Interviewer: The target is a GyrI-like domain-containing protein from Phyllobacteriaceae.

Target sequence: MAFEVKTREAQTLFGKVWEGSFEGAAAGHVKTVVADMERRRNRLAAGRSDAAGLVGISWNNIPGGFRYLVALPPELSGQGEAEGLQAFSFPEMRFATAWHEATDGDVFAHYERMFAWIEENEFRRVTDILHHREEYPAGLDLDSPPRLRLMTPLASLSAASSGT

Starting minibinder: DLRRELRDILRDLDEDEARRLYDRMSSFLFPASFSGSAEAFRRILRSAFSGLGESNAEVYRELEEAAEGTDAIEFFTVLYDVIYERLR

Here is the predicted structure of the unmutated complex.
């Protein structure tokens, strides 16, 4: 239930993009890409004791639907490049974050509480690069209740501090 | 048709209000949480509508009336498209 601000350094992620309608997403079509990428991550992480899980990135930038990048963690970027996966580069970003698990209830409701927290603490949500980042644990099981880190981008402090 | 009806309803929103509505609708897209639930889409719509100011009470009522008569995922999709086109 706790909210906090975390930074992710500039990084390149390698993965696959699902793009489709809200109807397709509601039918679970994104899960197919997630399952494929988790199989790849598990194979590529074999023998690593510190392997992280997948990263999901959403953009709400198409009519009637959205795009969702399912990427290997940045620790596997070299392996992702060798697999021929598509590269996506992101700048250093700050996020409002929360860990989510079944006892936190509905993910949508959890994001609503995060947005309220952002406003109450006078942060400013931005969507110019991506709408949401999600970090999954290693060994993701899509048939289990959701467990993931929810991450909503925030404006940079230095961008907000000077008179413009 | 629903698209035309929604364009007419939204005509009374100013640009900031339309953008806020769009941003609130855009804030839910997560594969782990997408179970294909009409209830999830209705929750998002209710949250998005509550973000508009009191001066738009009539717009709220018209949107809620249109939403009640339409499949939630279909309504969400068409409304999202209409606002996207307006803000483009």
């Amino acid at each position: 239930m706790a909210f906090e601000v975390k930074t992710r350094e500039a990084q390149t992620l390698f993965g696959k993009v699902w793009e489709g309608s809200f109807e397709g997403a509601a039918a679970g079509h994104v899960k197919t890409v997630v399952a494929d990428m988790e199989r790849r991550r598990n194979r590529l992480a074999a023998g690593r004791s510190d392997a992280a899980g997948l990263v999901g990135i959403s953009w709400n930038n198409i009519p009637g639907g959205f795009r969702y990048l399912v990427a290997l963690p940045p620790e596997l970027s070299g392996q992702g490049e060798a697999e021929g996966l598509q590269a996506f580069s992101f700048p250093e970003m700050r996020f409002a974050t929360a860990w989510h698990e079944a006892t936190d209830g509905d993910v949508f409701a959890h994001y609503e509480r995060m947005f309220a927290w952002i406003e109450e603490n006078e942060f400013r949500r931005v969507t110019d690069i991506l709408h949401h980042r999600e970090e999954y644990p290693a060994g993701l099981d899509l048939d289990s209740p959701p467990r993931l880190r929810l991450m909503t981008p925030l404006a940079s402090l230095s961008a907000a501090s000077s008179g413009t | 048709d629903l698209r035309r009806e929604l364009r007419d309803i939204l005509r009374d929103l100013d640009e900031d209000e339309a953008r806020r509505l769009y941003d609130r609708m855009s804030s839910f897209l997560f594969p782990a949480s997408f179970s294909g639930s009409a209830e999830a889409f209705r929750r998002i719509l209710r949250s998005a509508f509550s973000g508009l100011g009191e001066s738009n009470a009539e717009v709220y009522r018209e949107l809620e009336e249109a939403a009640e008569g339409t499949d939630a995922i279909e309504f969400f999709t068409v409304l999202y498209d209409v606002i996207y086109e307006r803000l483009r």

Designer: Every structure and outcome here is computed, and none is measured.

Interviewer: The first step is Ile44Phe, at a binder helix position resting on the target's Phe108. What is the impact on binding strength?

Designer: Predicted strength decreases, so Ile44 stays. The ring may be too bulky beside Phe108, but the model cannot place this variant reliably.

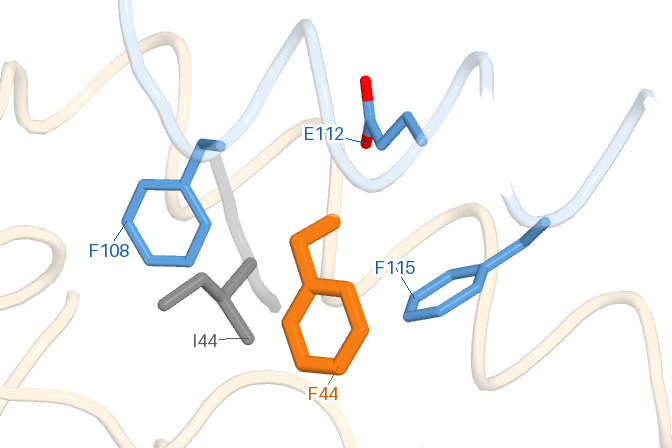
Ile44Phe near the target's Phe108, Glu112 and Phe115, with the old side chain gray, the new one orange and target residues blue. Dashes in these pictures mark polar contacts in a single prediction; the description keeps to bonds found in a majority of the models.

Interviewer: The binder's Tyr84 lies against the target's Pro63. Tell me what Tyr84Arg does to affinity.

Designer: It leaves predicted affinity about unchanged, and the mutation is not kept. Arginine also reaches Pro63, its long stem perhaps substituting for the ring.

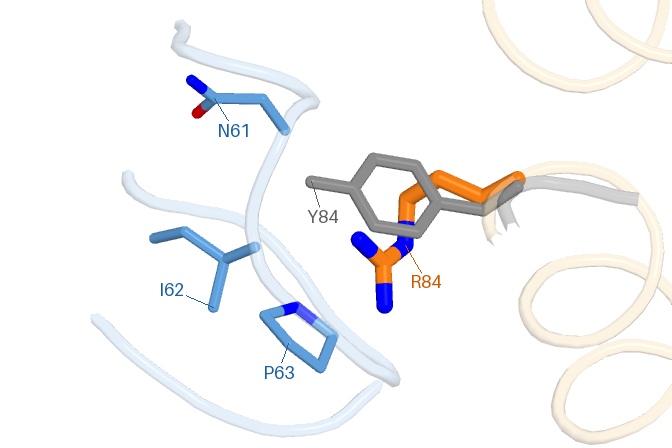
Tyr84Arg by the target's Asn61, Ile62 and Pro63, with the old binder overlaid on the new pose.

Interviewer: Phe30, in the binder's loop, touches the target's Val107, Phe108, Tyr111 and His132. What does Phe30Val do?

Designer: It raises predicted affinity greatly, giving a new running best. Valine meets the target's Tyr111, His132 and Glu134, while the binder's Phe28, Pro31 and Ala32 gain contacts with Tyr111, Phe66 and Val107, respectively. The smaller side chain probably lets the whole loop settle in.

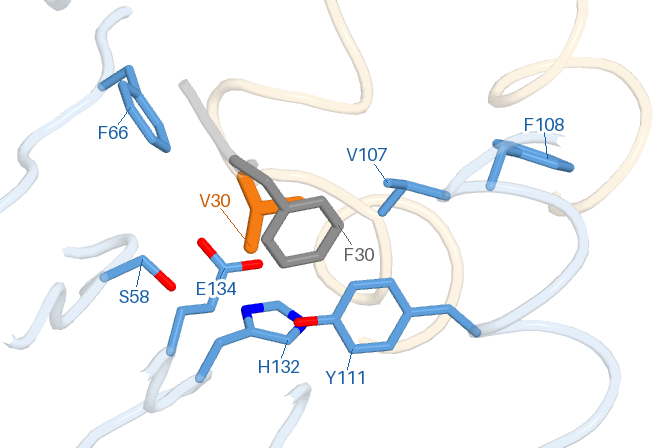
Phe30Val among the target's Val107, Phe108, Tyr111, His132 and Glu134.

Interviewer: Suppose we add Leu29Arg, Ala32Met and Phe41Tyr. On the target, Leu29 touches Phe22, Asn60 and Phe66, Ala32 touches Val107, and Phe41 touches Phe22. What happens to binding?

Designer: Predicted binding drops sharply, so we discard them. The binder shifts: arginine hydrogen-bonds to the target's His131, methionine reaches Tyr68 and Tyr136, and tyrosine only grazes Phe22. Longer loop side chains may dislodge the fit, though no mutation is isolated.

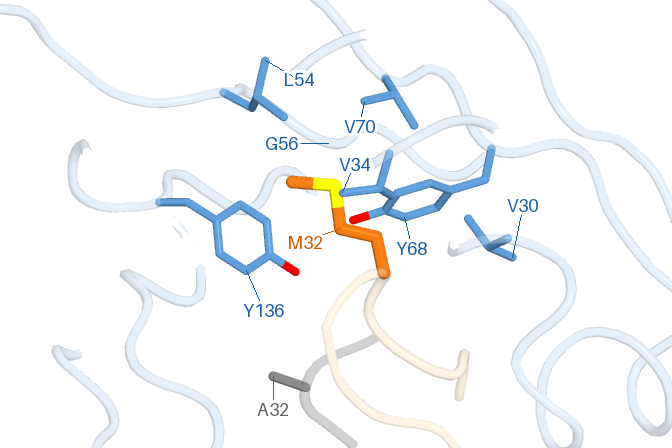
Ala32Met near the target's Val34, Leu54, Tyr68 and Tyr136, with the old binder overlaid on the new pose.

Interviewer: Next come Ser37Thr, Ala38Pro and Ser47Val. Ser37 brushes the target's Ala26, Ala38 has no lasting contact, and Ser47 skims Phe108 and Glu112. Stronger or weaker?

Designer: Stronger, by prediction, and all three join the running best. Val47 packs against the target's Phe108, while Thr37 and Pro38 make no stable target contact. Extra nonpolar packing could help, as could proline stiffening the start of its helix, but the credit cannot be divided.

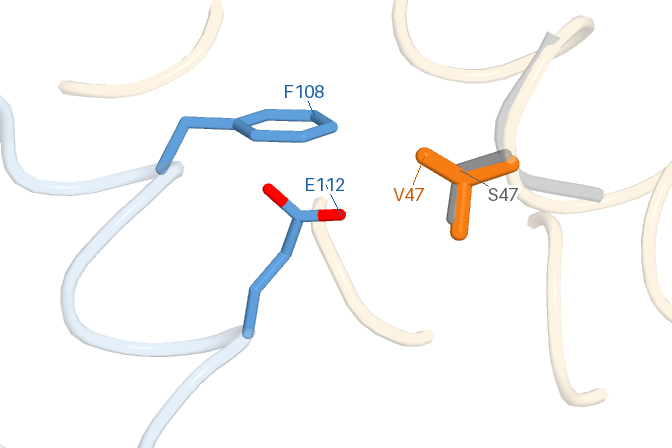
Ser47Val beside the target's Phe108 and Glu112.

Interviewer: Identify the impact of Ser27Ile, Pro31Ala and Tyr84Arg. Ser27 touches the target's Phe115 and hydrogen-bonds to Arg125 and, through its backbone, His132. Pro31 sits on Phe66 and Tyr68, and Tyr84 on Pro63.

Designer: Modelled binding strength falls steeply, and we keep none. In a shifted pose, Ile27 and Ala31 move onto the target's Phe108, and Arg84 bonds to Ile62's backbone. Losing serine's hydrogen bonds and proline's rigidity may unseat the loop.

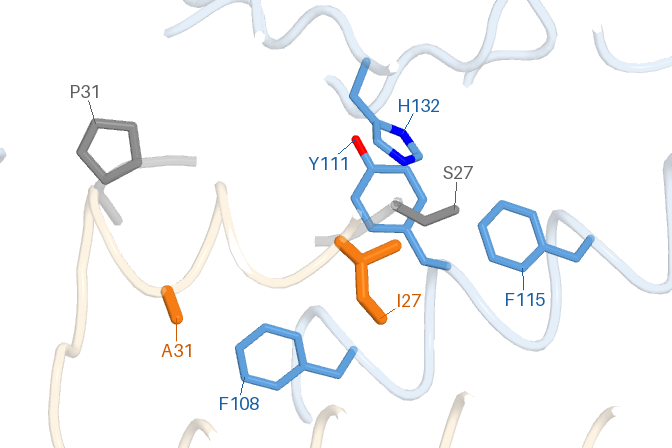
Ser27Ile and Pro31Ala near the target's Phe108, Tyr111, Phe115 and His132, with the old binder overlaid on the new pose.

Interviewer: Tell me what Tyr84Arg alone does now, with tyrosine still against the target's Pro63.

Designer: It lowers predicted affinity greatly, so Tyr84 stays. Arginine still touches Pro63, and the contacts do not explain the drop. A mutation tolerated in one design can be costly in its descendant.

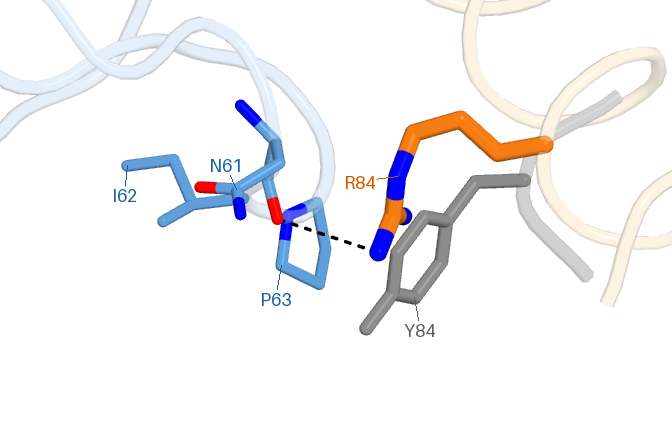
Tyr84Arg beside the target's Asn61, Ile62 and Pro63.

Interviewer: The binder's loop residue Phe34 nestles against the target's Phe22, Ala25 and Phe66. What does Phe34Arg do to affinity?

Designer: It brings a large predicted loss and is dropped. Arginine leaves that patch to form a salt bridge with the target's Glu134, and the binder's Val30, Pro31 and Ala32 each lose packing. The charge pair apparently cannot repay the lost hydrophobic contact.

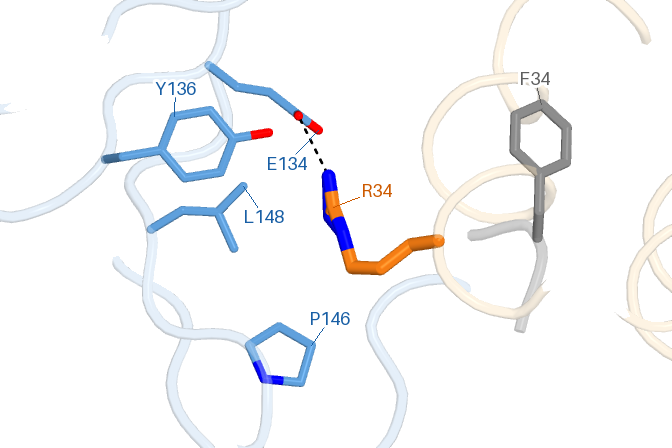
Phe34Arg near the target's Glu134, Tyr136, Pro146 and Leu148, with the old binder overlaid on the new pose.

Interviewer: Say we introduce Leu29Ala, Gly51Ser and Tyr84Arg. Leu29 contacts the target's Phe22 and Phe66, Gly51 nothing consistently, and Tyr84 Pro63. What happens?

Designer: Predicted binding decreases, and the running best stands. Ala29 keeps only the target's Phe22, Ser51 finds no regular partner, and Arg84 touches Ile62 and Pro63. The binder's Val30 leaves Tyr111, His132 and Glu134, suggesting a rearranged loop.

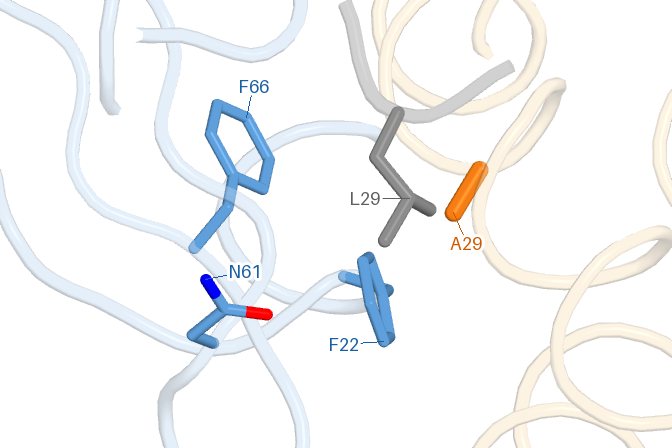
Leu29Ala near the target's Phe22, Asn61 and Phe66.

Interviewer: Would Ser27Ile, Leu29Ala and Pro31Ala make a stronger or weaker binder? They replace serine's bonds to the target's Arg125 and His132, leucine's packing on Phe22 and Phe66, and proline's on Phe66 and Tyr68.

Designer: Weaker, in the model, so they are set aside. The pose moves, putting Ile27 among the target's Phe108, Tyr111 and Phe115, Ala29 on Tyr68 and Ala31 on Phe108. The binder's Phe28 loses Tyr111, Glu112 and Phe115, possibly displaced by isoleucine.

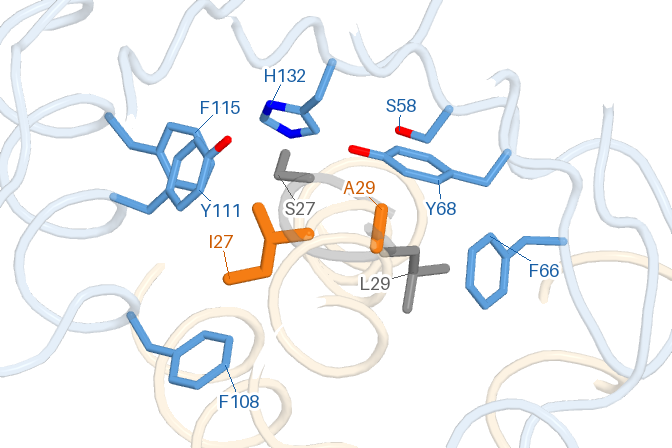
Ser27Ile and Leu29Ala near the target's Tyr68, Phe108, Tyr111 and Phe115, with the old binder overlaid on the new pose.

Interviewer: What is the impact of Leu29Gln, Phe34Asn and Tyr84Ile? Leu29 and Phe34 share the target's Phe22 and Phe66, while Tyr84 covers Pro63.

Designer: Computed binding strength decreases greatly, and nothing carries forward. The binder repositions, with Gln29 hydrogen-bonding to the target's His132 and Glu134, Asn34 just brushing Pro146, and Ile84 making no lasting contact. Polar amides are probably poor partners for the aromatic patch.

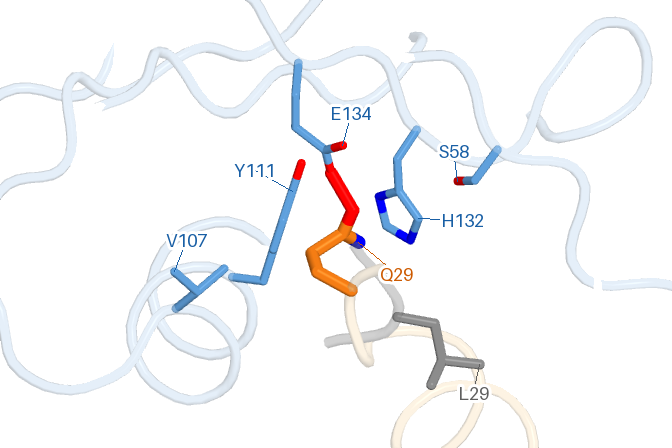
Leu29Gln near the target's Tyr111, His132 and Glu134, with the old binder overlaid on the new pose.

Interviewer: Tell me what Ser27Ile does by itself, given serine's contacts with the target's Phe115, Arg125 and His132.

Designer: It lowers predicted affinity substantially, so serine remains. Isoleucine packs against the target's Phe108 and Phe115, but the hydrogen bonds to Arg125 and His132 disappear. This spot seems to reward a small polar residue over extra hydrophobic bulk.

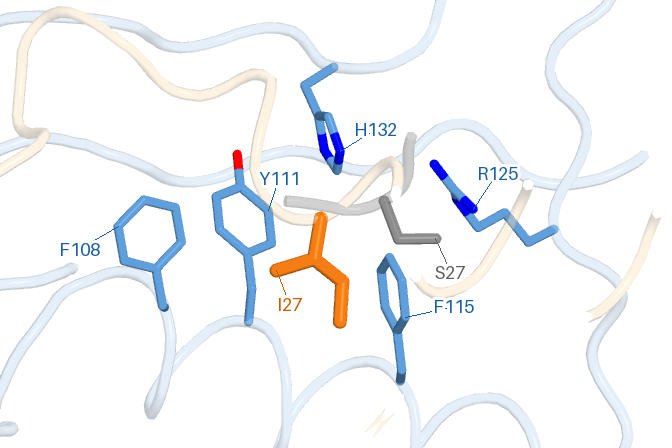
Ser27Ile among the target's Phe108, Phe115, Arg125 and His132.

Interviewer: What do Phe28Tyr, Ser33Val and Arg43Gln do? Phe28 lies across the target's Phe108, Tyr111, Glu112 and Phe115. Ser33 grazes Phe108, and Arg43 touches it while forming a salt bridge with Asp106.

Designer: They lower expected affinity greatly and are discarded. Tyr28 keeps the same partners, Val33 reaches the target's Ala25, Val30 and Phe66, and Gln43 retains Phe108 without the salt bridge. That lost charge pair or a disturbed loop could be responsible.

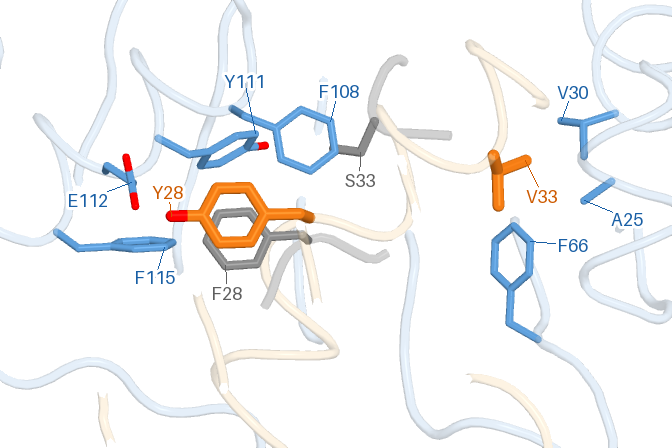
Phe28Tyr and Ser33Val near the target's Ala25, Phe66, Phe108, Tyr111 and Phe115.

Interviewer: Suppose Leu29Ala comes alone, trimming the side chain that meets the target's Phe22 and Phe66. What happens to binding?

Designer: Predicted binding falls sharply, so leucine stays. Alanine loses the target's Phe66, and the binder's Val30 and Ala32 also shed contacts, suggesting that leucine braces the loop. Both combinations containing Leu29Ala fare less badly, so these effects do not simply add.

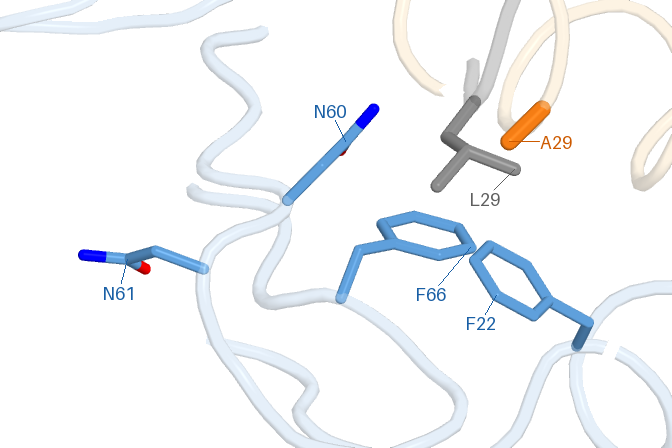
Leu29Ala beside the target's Phe22, Asn60, Asn61 and Phe66.

Interviewer: If Phe28His replaced the ring spanning the target's Phe108, Tyr111, Glu112 and Phe115, would the binder be stronger or weaker?

Designer: Much weaker, by prediction, and Phe28 is retained. Histidine hydrogen-bonds to the target's Glu112 and keeps Phe108 and Phe115, but loses Tyr111. A more polar ring probably suits this aromatic surface less well.

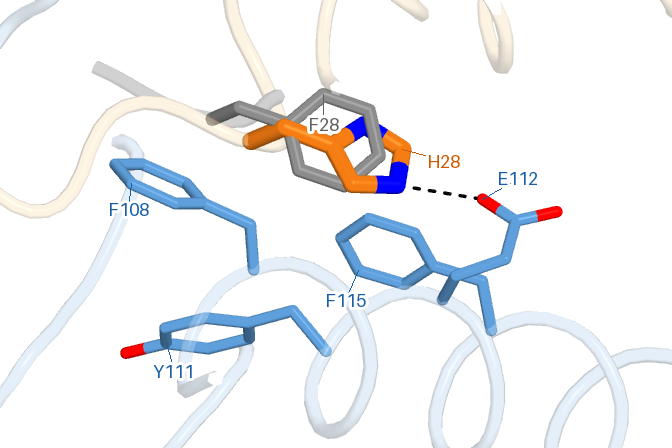
Phe28His among the target's Phe108, Tyr111, Glu112 and Phe115.

Interviewer: Identify the impact of Ile44Ala, where isoleucine leans on the target's Phe108.

Designer: Predicted strength decreases greatly, so we keep isoleucine. Alanine still touches Phe108, but the binder's Phe28 and Val30 both lose the target's Tyr111. Together with the uncertain phenylalanine result, this suggests a medium-sized side chain fits best.

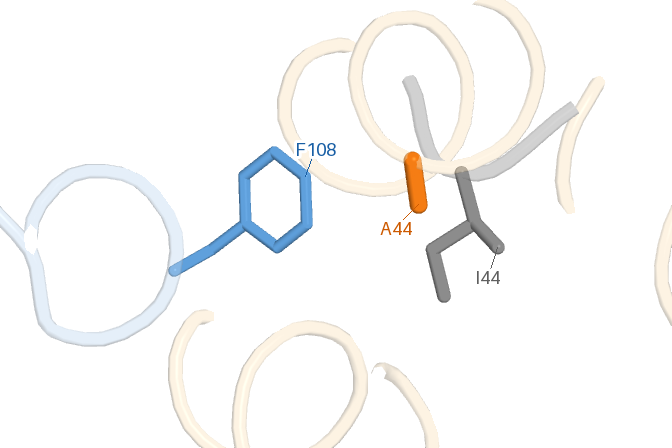
Ile44Ala against the target's Phe108.

Interviewer: Tell me what Pro31Ala does alone, with proline resting on the target's Phe66 and Tyr68.

Designer: It lowers modelled affinity a great deal and is not adopted. Alanine moves to the target's Val107 and Phe108, and neighboring loop residues lose contacts. Proline's constrained backbone likely holds the loop in shape.

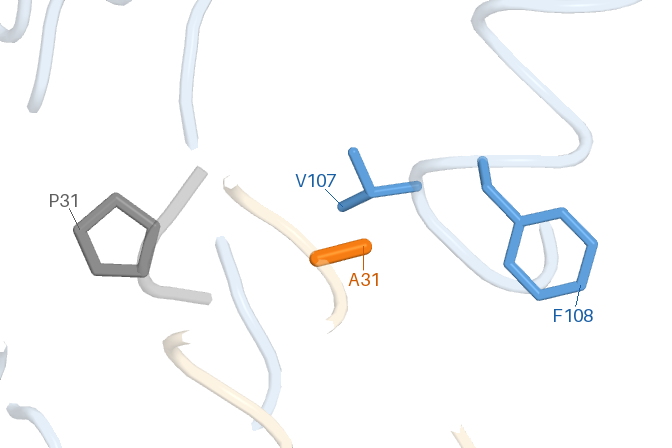
Pro31Ala near the target's Val107 and Phe108, with the old binder overlaid on the new pose.

Interviewer: What do Ser27Ala, Leu29Phe and Phe41Tyr do to affinity? Ser27 contacts the target's Phe115, Arg125 and His132, Leu29 meets Phe22 and Phe66, and Phe41 meets Phe22.

Designer: They cause a large predicted drop and are left out. Ala27 keeps its backbone bond to the target's His132 but loses Arg125, Phe29 trades Phe66 for Asn60, and Tyr41 adds a hydrogen bond to Phe22's backbone. The lost contacts may outweigh the gains, though no single cause is established.

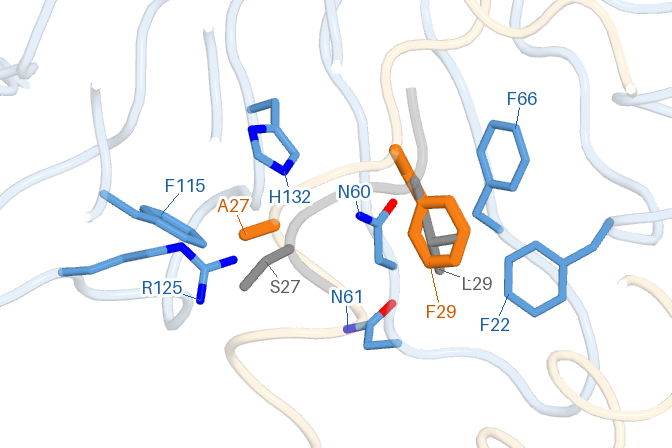
Leu29Phe and Ser27Ala near the target's Phe22, Asn60, Phe66, Arg125 and His132.

Interviewer: Which design is best overall?

Designer: The one carrying Phe30Val, Ser37Thr, Ala38Pro and Ser47Val. It is predicted to bind far better than the start, with a confidently modelled interface.

Final sequence: DLRRELRDILRDLDEDEARRLYDRMSSFLVPASFSGTPEAFRRILRVAFSGLGESNAEVYRELEEAAEGTDAIEFFTVLYDVIYERLR

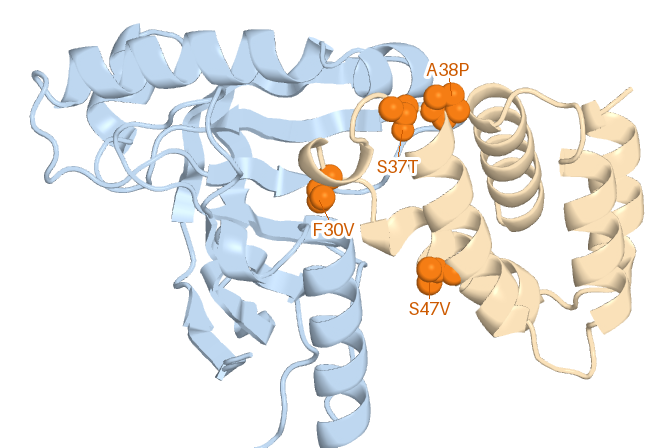
The final complex, with the target pale blue, the binder pale orange and side chains that differ from the start as orange spheres.

Interviewer: What does this target want from a binder?

Designer: The predictions favor nonpolar packing on two aromatic patches. Around the target's Phe108, Tyr111 and Phe115, they favor the binder's Phe28, a compact Val30 and a medium-sized Ile44, with Val47 a plausible help. Around the target's Phe22, Phe66 and Tyr68, they favor Leu29, a rigid Pro31 and an aromatic Phe34. The binder's Phe41, Ile73, Phe76 and Tyr80 also cover Phe22, though none is tested alone.

Elsewhere, they favor a small Ser27 bonding to the target's Arg125 and His132, Tyr84 on Pro63 and, less certainly, Arg43 paired with Asp106. They disfavor bulk at binder positions 27 and 30, alanine at 29, 31 or 44, and trading aromatic packing at 28 or 34 for a hydrogen bond or salt bridge.